Target, a cold-shock protein from Altererythrobacter: MRVFGTVRGFDCEAGTGFLGPEIGGLLIPFRRIDVLRDNDAEIFKSQRLSYEVEETGCGGQQAVNLRIA

Starting antibody Fv: VH: EVQLVESGGGLVQPGGSLRLSCAASGFNISGHYIHWVRQAPGKGLEWVAEFIMISGIRYYADSVKGRFTISADTSKNTAYLQMNSLRAEDTAVYYCARERSHKYNYFLGNYFEYWGQGTLVTVSS VL: DIQMTQSPSSLSASVGDRVTITCRASQSIYYPLAWYQQKPGKAPKLLIYSTSNLQSGVPSRFSGSRSGTDFTLTISSLQPEDFATYYCQQAFSTILTFGQGTKVEIK

Structure prediction before any mutation:
């Protein structure tokens, strides 16, 4: 199920960031490598992404299959 | 230089309405998060609302949800807080604030680098 | 929502003292926490962002750290201009919350 969120911050050295879900709630981690399409696309604060939520083995969540919306 | 100036505070009866303004200068509000944070007299800080203008997303504290609406007029570079159904517990100095500016923002979350000087709202019979 | 329990609510200290203020998160959080200083009649001033990073212009006597759900602001040698109220603020959620504040007074 695809949902929407906004980039809250991104660590370009680590290639990781967090999204604020549009519907509200805890921030959701994501990786640059999981952002689909143009790998040269800059990830920046306030950017709106669509994504899918995947549960991790430790009971957490991560965003996958992210696209610039 | 970045500046935020709040206005529109005053005395209002319970159940009344008031609109606060936050005039911004030195940056374009459309590229940033604008927040309202309030502080009741002699009390601590309470976050109230956020507007992420580029994406059109708004968030509210549970204490104001359904009663307050954050908005903006980008042509005037001004954010607003419409406050309806006001209660005595809404009495506070209201600050507008903007997040710390960093192109990449290596550390997550909203950190309020810029604050206005506040505008007082008093809700009293 | 994430609640931040700040302690102590007030303290008295002398110039030169080491001061430690703690915020405890109501659930496990790892990253975005800020510390603010506020003097009477003034807007808050950002001191520390992202748990341990000093905001530009903030003296190096201020430091921030984390151990589990406990976040700590430390002032290594208290100065006269440091008498103020301090707040922590979490941003691990789209709902932001502050600690209730710690008033630091001169002894």
């Amino acid at each position: 199920m695809r949902v929407f969120g906004t980039v809250r911050g991104f660590d370009c050295e680590a290639g990781t960031g967090f999204l604020g879900p549009e519907i509200g709630g805890l921030l959701i981690p994501f990786r640059r490598i999981d952002v689909l399409r143009d790998n040269d696309a800059e990830i920046f604060k306030s950017q709106r992404l669509s994504y899918e939520v995947e549960e991790t083995g430790c009971g957490g969540q991560q965003a996958v299959n992210l696209r610039i919306a | 230089e970045v500046q935020l100036v709040e206005s529109g505070g005053g005395l209002v009866q319970p159940g009344g309405s008031l609109r606060l303004s936050c005039a911004a200068s030195g940056f374009n509000i459309s590229g940033h998060y604008i927040h309202w944070v309030r502080q009741a007299p002699g009390k601590g800080l309470e976050w109230v609302a956020e507007f992420i203008m580029i994406s059109g997303i708004r968030y509210y504290a549970d204490s104001v949800k359904g009663r307050f609406t954050i908005s903006a007029d980008t042509s005037k570079n001004t954010a607003y807080l419409q406050m309806n159904s006001l209660r005595a517990e809404d009495t506070a100095v209201y600050y507008c604030a903007r997040e710390r500016s960093h192109k990449y923002n290596y550390f997550l979350g909203n950190y309020f680098e810029y604050w206005g000087q506040g505008t007082l709202v008093t809700v009293s019979s | 929502d994430i609640q931040m329990t700040q302690s102590p609510s007030s303290l008295s200290a002398s110039v030169g003292d080491r001061v430690t203020i703690t915020c405890r998160a109501s659930q496990s959080i790892y990253y975005p926490l800020a510390w603010y200083q506020q003097k009477p009649g003034k807007a808050p001033k950002l001191l520390i962002y992202s748990t341990s990073n000093l905001q530009s212009g903030v003296p190096s006597r201020f430091s921030g750290s984390r151990s589990g759900t406990d976040f700590t602001l430390t002032i290594s040698s208290l100065q006269p201009e440091d008498f103020a109220t301090y707040y922590c603020q979490q941003a691990f959620s789209t709902i932001l919350t502050f600690g209730q504040g710690t008033k630091v007074e001169i002894k």

Numbering is sequential along each chain; binder residues carry VH or VL, and unprefixed residues are the target's. Initially, VH contacted the charged R8 and K45 and their surroundings, while VL lay along the G24–L27 loop. All structures and binding outcomes here were computed predictions, not measurements. Each variant was built on the template, the best design so far.

## Variant 1

VH Y59K replaced a tyrosine hydrogen-bonded to the P21 backbone, and VH L108P a leucine against R8 and F18. According to the prediction, the binder held the target less well. No reliable pose emerged; the lost bond or a proline-distorted loop may have been responsible.

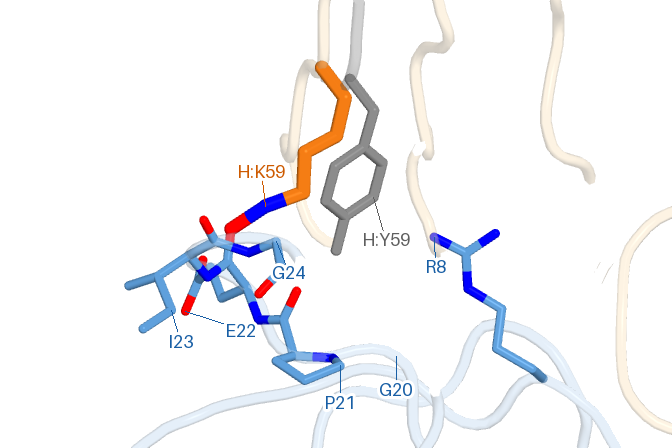
VH Y59K near P21 and E22, with the old side chain gray, the new one orange and target residues blue. In every panel, a dashed line is a polar contact in that particular model; the discussion ignores those that don't recur across predictions.

## Variant 2

VL S93R and VL T94Y altered two residues bonded to the G25 backbone, VH I54T one touching S46, and VL Y31A one without steady contact. This variant was predicted to stick far worse than the template. It could not be placed confidently, possibly because tyrosine crowded the target's loop.

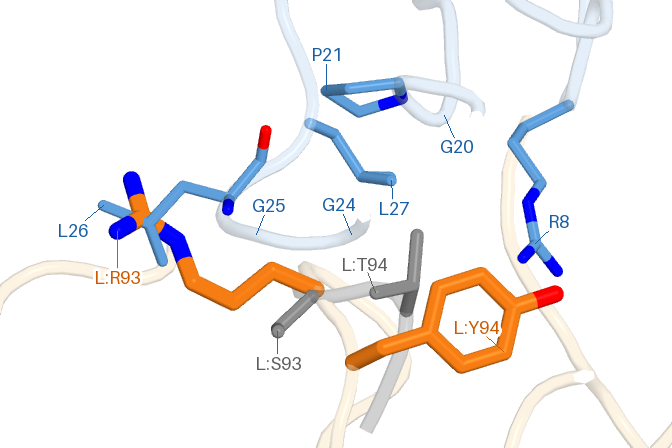
VL T94Y and VL S93R near G24–L27, overlaid on the earlier pose.

## Variant 3

VH Y106I edited a residue against D11, VH G109M one grazing R8 and K45, and VL T94V one contacting G20, G24 and G25. Predicted affinity stayed about level, and the template was retained. VL V94 kept only the backbone-to-backbone bond with G25, while VH M109 met K45. Gains and losses may have cancelled.

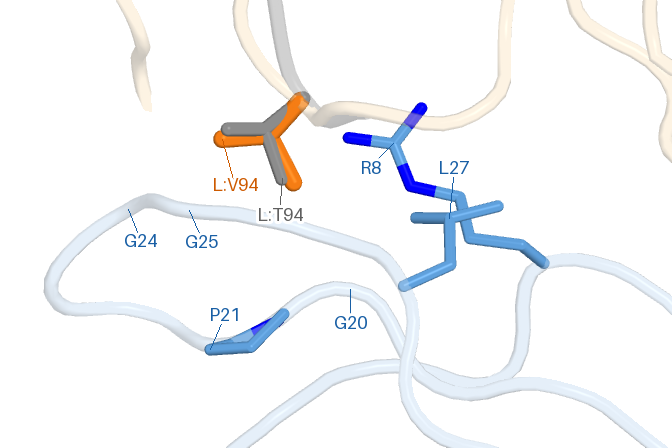
VL T94V beside G20, G24 and G25.

## Variant 4

VH Y59R, VL F92N and VL T94E replaced residues bonded to the backbones of P21, L27 and G25, respectively. The edits appeared to impair modelled binding severely. The pose was uncertain, but charged side chains plausibly suited this backbone-rich surface poorly.

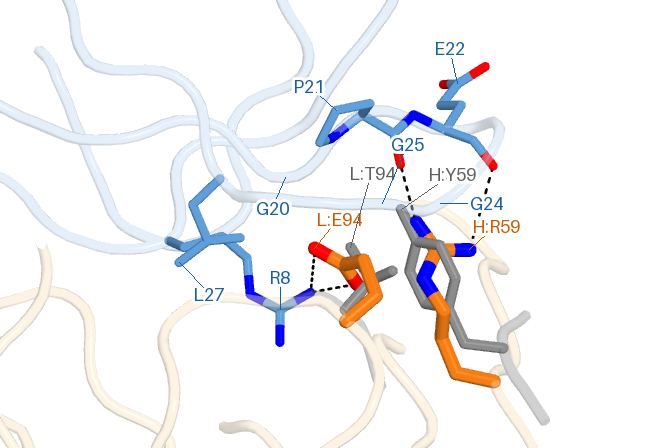
VL T94E and VH Y59R near P21, E22 and G25.

## Variant 5

VL F92Y and VL S93N changed residues bonded to L27 and G25, respectively. VH L108E replaced the leucine against R8 and F18, and VH H102D a residue without steady contact. The complex was predicted to form more readily, and this variant became the template. VL Y92 kept its backbone bond and nestled against F18, L26 and L27, while VH E99 gained a salt bridge to K45. Both may have helped; VH E108 only brushed R8 and G9.

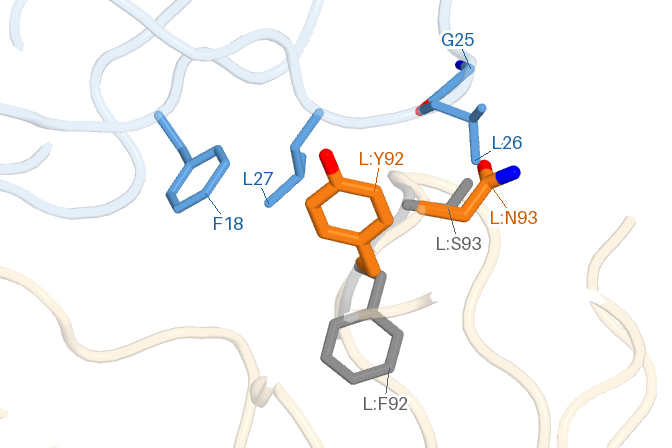
VL F92Y and VL S93N with F18 and G25–L27.

## Variant 6

VH Y33N removed a ring against R8, K45 and S46, VH N105L changed a residue grazing F10 and D11, and VL T94V removed a hydroxyl bonded to G25. Predicted affinity increased, and all three edits were carried forward. VH N33 hydrogen-bonded to S46, VH L105 paired backbones with C12, and VL V94 reached R8. The new bonds may explain the gain, though no edit was isolated.

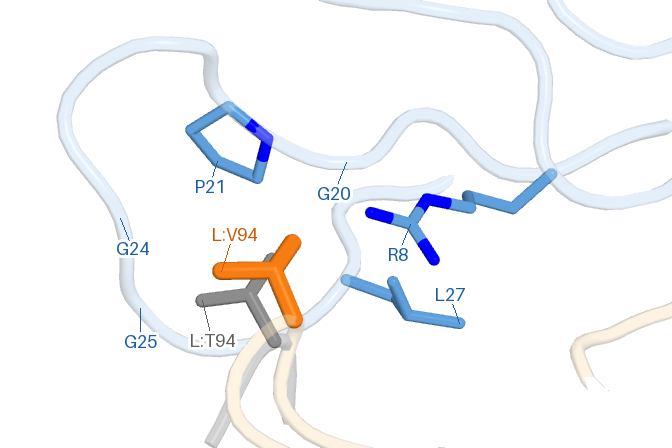
VL T94V near R8, G20 and G24.

## Variant 7

VH I52A shortened a side chain touching S46, and VL Y31D replaced a ring against F18. In the prediction, the binder became far worse at holding the target. VH A52 only grazed T6 and VL D31 had no stable contact, suggesting that lost packing was costly.

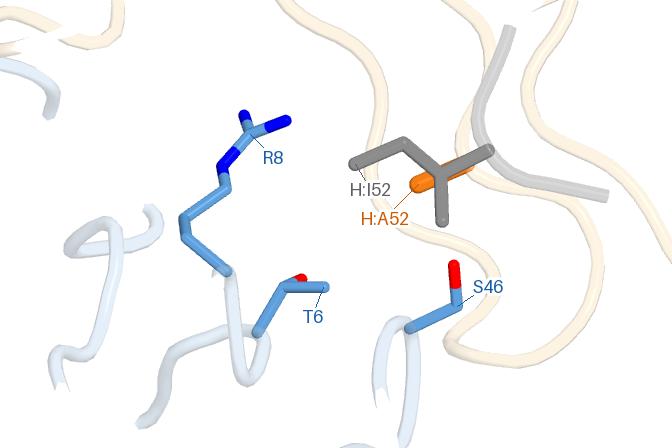
VH I52A near T6, R8 and S46.

## Variant 8

VL A91V enlarged a residue grazing L27, and VL Y92M replaced one bonded to its backbone. The variant was expected to stick less well than the template. Both interactions persisted, so the contacts did not explain the decline.

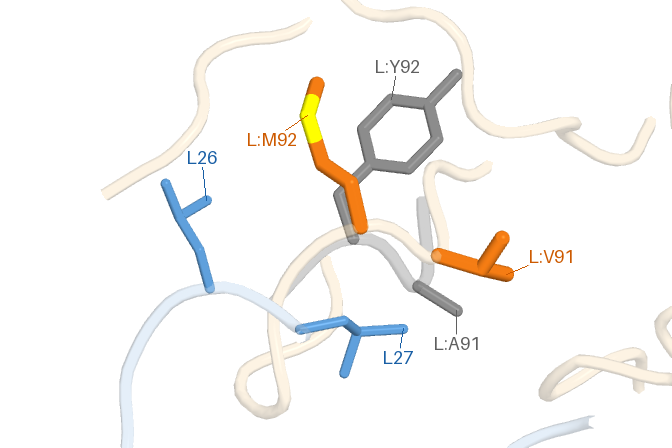
VL Y92M and VL A91V beside L26 and L27.

## Variant 9

VL A91V, beside L27, was combined with VH F107D, which replaced a phenylalanine by then lying against V7, G9, F10, F44 and K45. Computed affinity fell. VH D107 had no steady contact, and the backbone bond to F10 was gone. Aspartate probably could not replace a ring on this largely nonpolar patch, although VL A91V may have contributed.

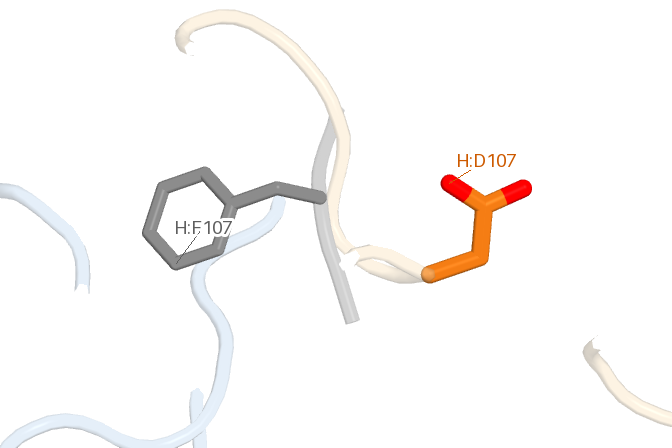
VH F107D, with the old binder overlaid on the new pose and no target residue close enough to draw.

## Variant 10

VH E108L, VH G109N and VH N110R changed three neighbours of R8, the last two hydrogen-bonded to it; VL Y92F changed the backbone partner of L27. Together they appeared to impair predicted binding greatly. Both bonds to R8 vanished, and VH R110 put positive charge beside it. These costs likely outweighed the added packing of VH L108 and VL F92.

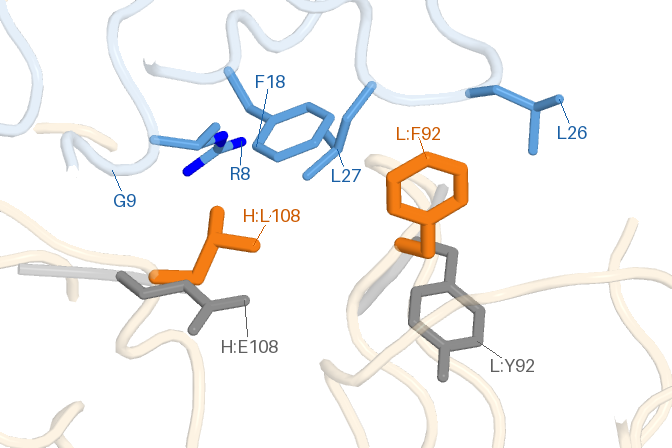
VL Y92F and VH E108L near R8, F18 and L27.

## Variant 11

VH Y59G removed a side chain contacting P21 and E22, VH F107L the ring against F10 and F44, and VL V94F a valine against R8, G20 and G24. The complex was predicted to form far less readily. No dependable pose resulted; two lost rings and crowding at VL position 94 were plausible causes.

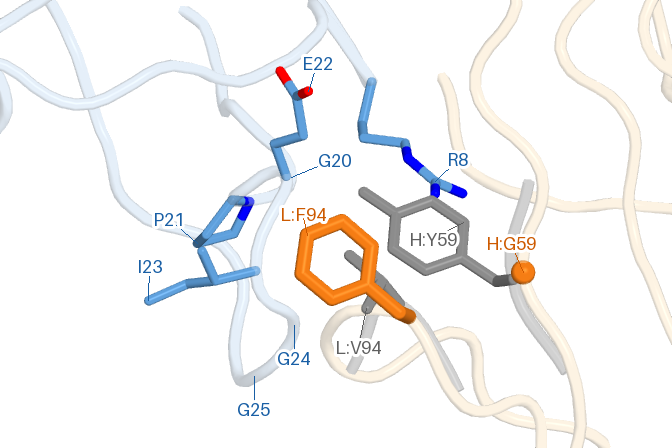
VL V94F and VH Y59G near G20–G25, overlaid on the earlier pose.

## Variant 12

VH I57T edited a residue touching E22, and VH G109K one paired with the R8 backbone. Predicted affinity roughly held, leaving the template unchanged. VH K109 bonded to K45 instead, and VH S55 to T6, perhaps offsetting the losses.

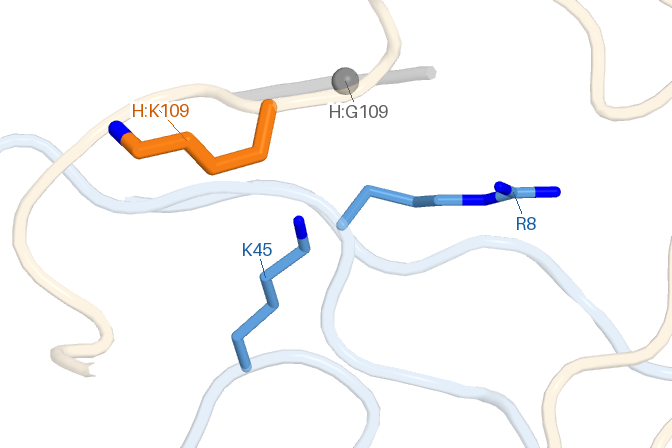
VH G109K with R8 and K45.

## Variant 13

VH R100F and VH G109S replaced residues whose backbones bonded to K45 and R8, respectively. According to the prediction, the binder held the target better, and it became the template. VH S109 kept the backbone pairing and added a side-chain bond to the R8 backbone, whereas VH F100 only skimmed K45. The extra bond may have helped, but neither edit was tested alone.

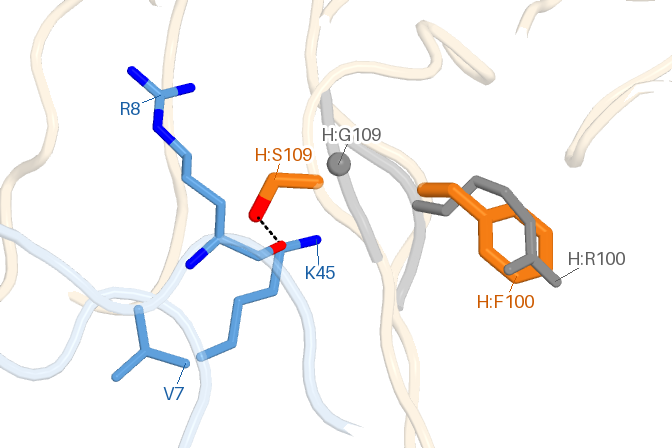
VH G109S and VH R100F near V7, R8 and K45.

## Variant 14

VH F107L replaced the ring against F10 and F44, VH S109M the serine bonded to R8, and VL Y30L a residue grazing F18. This binder was predicted to stick worse than the template. VH L107 lost steady contact, VH M109 touched K45 instead of R8, and the bond from VH L105 to C12 disappeared, suggesting a loosened loop.

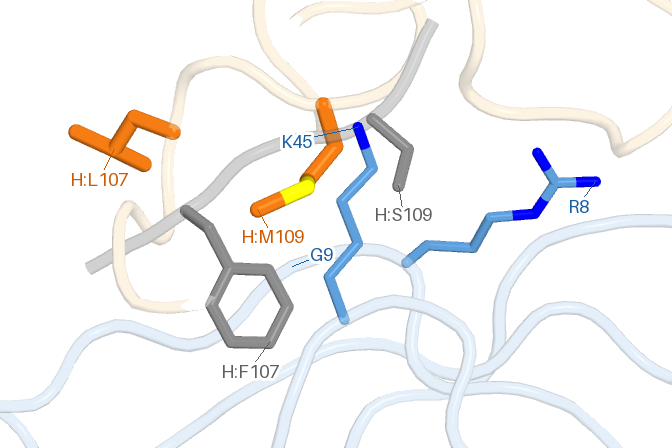
VH F107L and VH S109M near R8, G9 and K45, with the old binder overlaid on the new pose.

## Variant 15

VL Y92R replaced the ring against F18, L26 and L27, and VL V94T the valine against G20 and G24. VH N33H changed the partner of S46, and VH D102E a residue grazing K45. Predicted affinity fell sharply. VL R92 bonded to L27 without the ring's packing, and VH I52, VH I54 and VH I57 each lost a contact. Added hydrogen bonds apparently could not replace nonpolar contact.

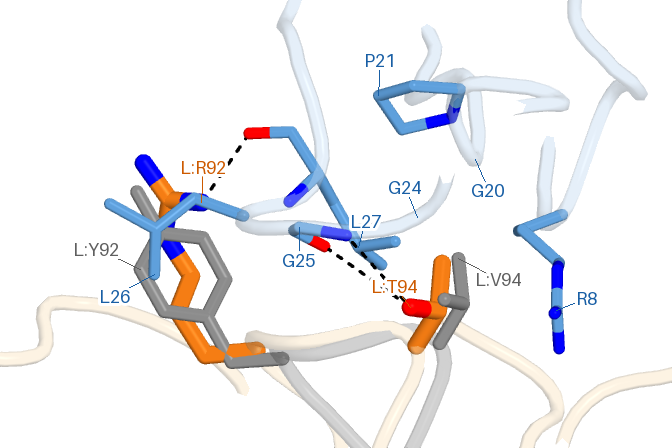
VL V94T and VL Y92R near G20 and G24–L27.

## Final design and target preferences

Variant 13 was the best overall, with predicted binding far better than the start.

Its sequence: VH: EVQLVESGGGLVQPGGSLRLSCAASGFNISGHNIHWVRQAPGKGLEWVAEFIMISGIRYYADSVKGRFTISADTSKNTAYLQMNSLRAEDTAVYYCAREFSDKYLYFESNYFEYWGQGTLVTVSS VL: DIQMTQSPSSLSASVGDRVTITCRASQSIYYPLAWYQQKPGKAPKLLIYSTSNLQSGVPSRFSGSRSGTDFTLTISSLQPEDFATYYCQQAYNVILTFGQGTKVEIK

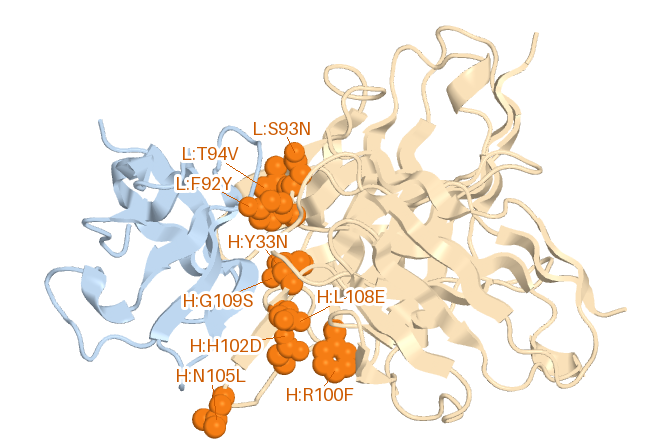
The final complex, with the target pale blue, the binder pale orange and side chains differing from the start as orange spheres.

The predictions favored aromatic rings on two nonpolar patches: VH F107 against V7, F10 and F44, and VL Y92 with VL Y31 around F18 and L27. They also favored hydrogen bonds to the target's backbone, from VH Y59, VH L105, VH S109 and a compact VL V94. Acidic VH E50 and VH E99 paired with R8 and K45, while polar VH N33 and hydrophobic VH I52 engaged S46.

Disfavored designs had bulk or charge at VL position 94, arginine at VH position 110 beside R8, or lacked one of those rings or VH Y59. Because edits always came in groups, each single-position preference remains an inference.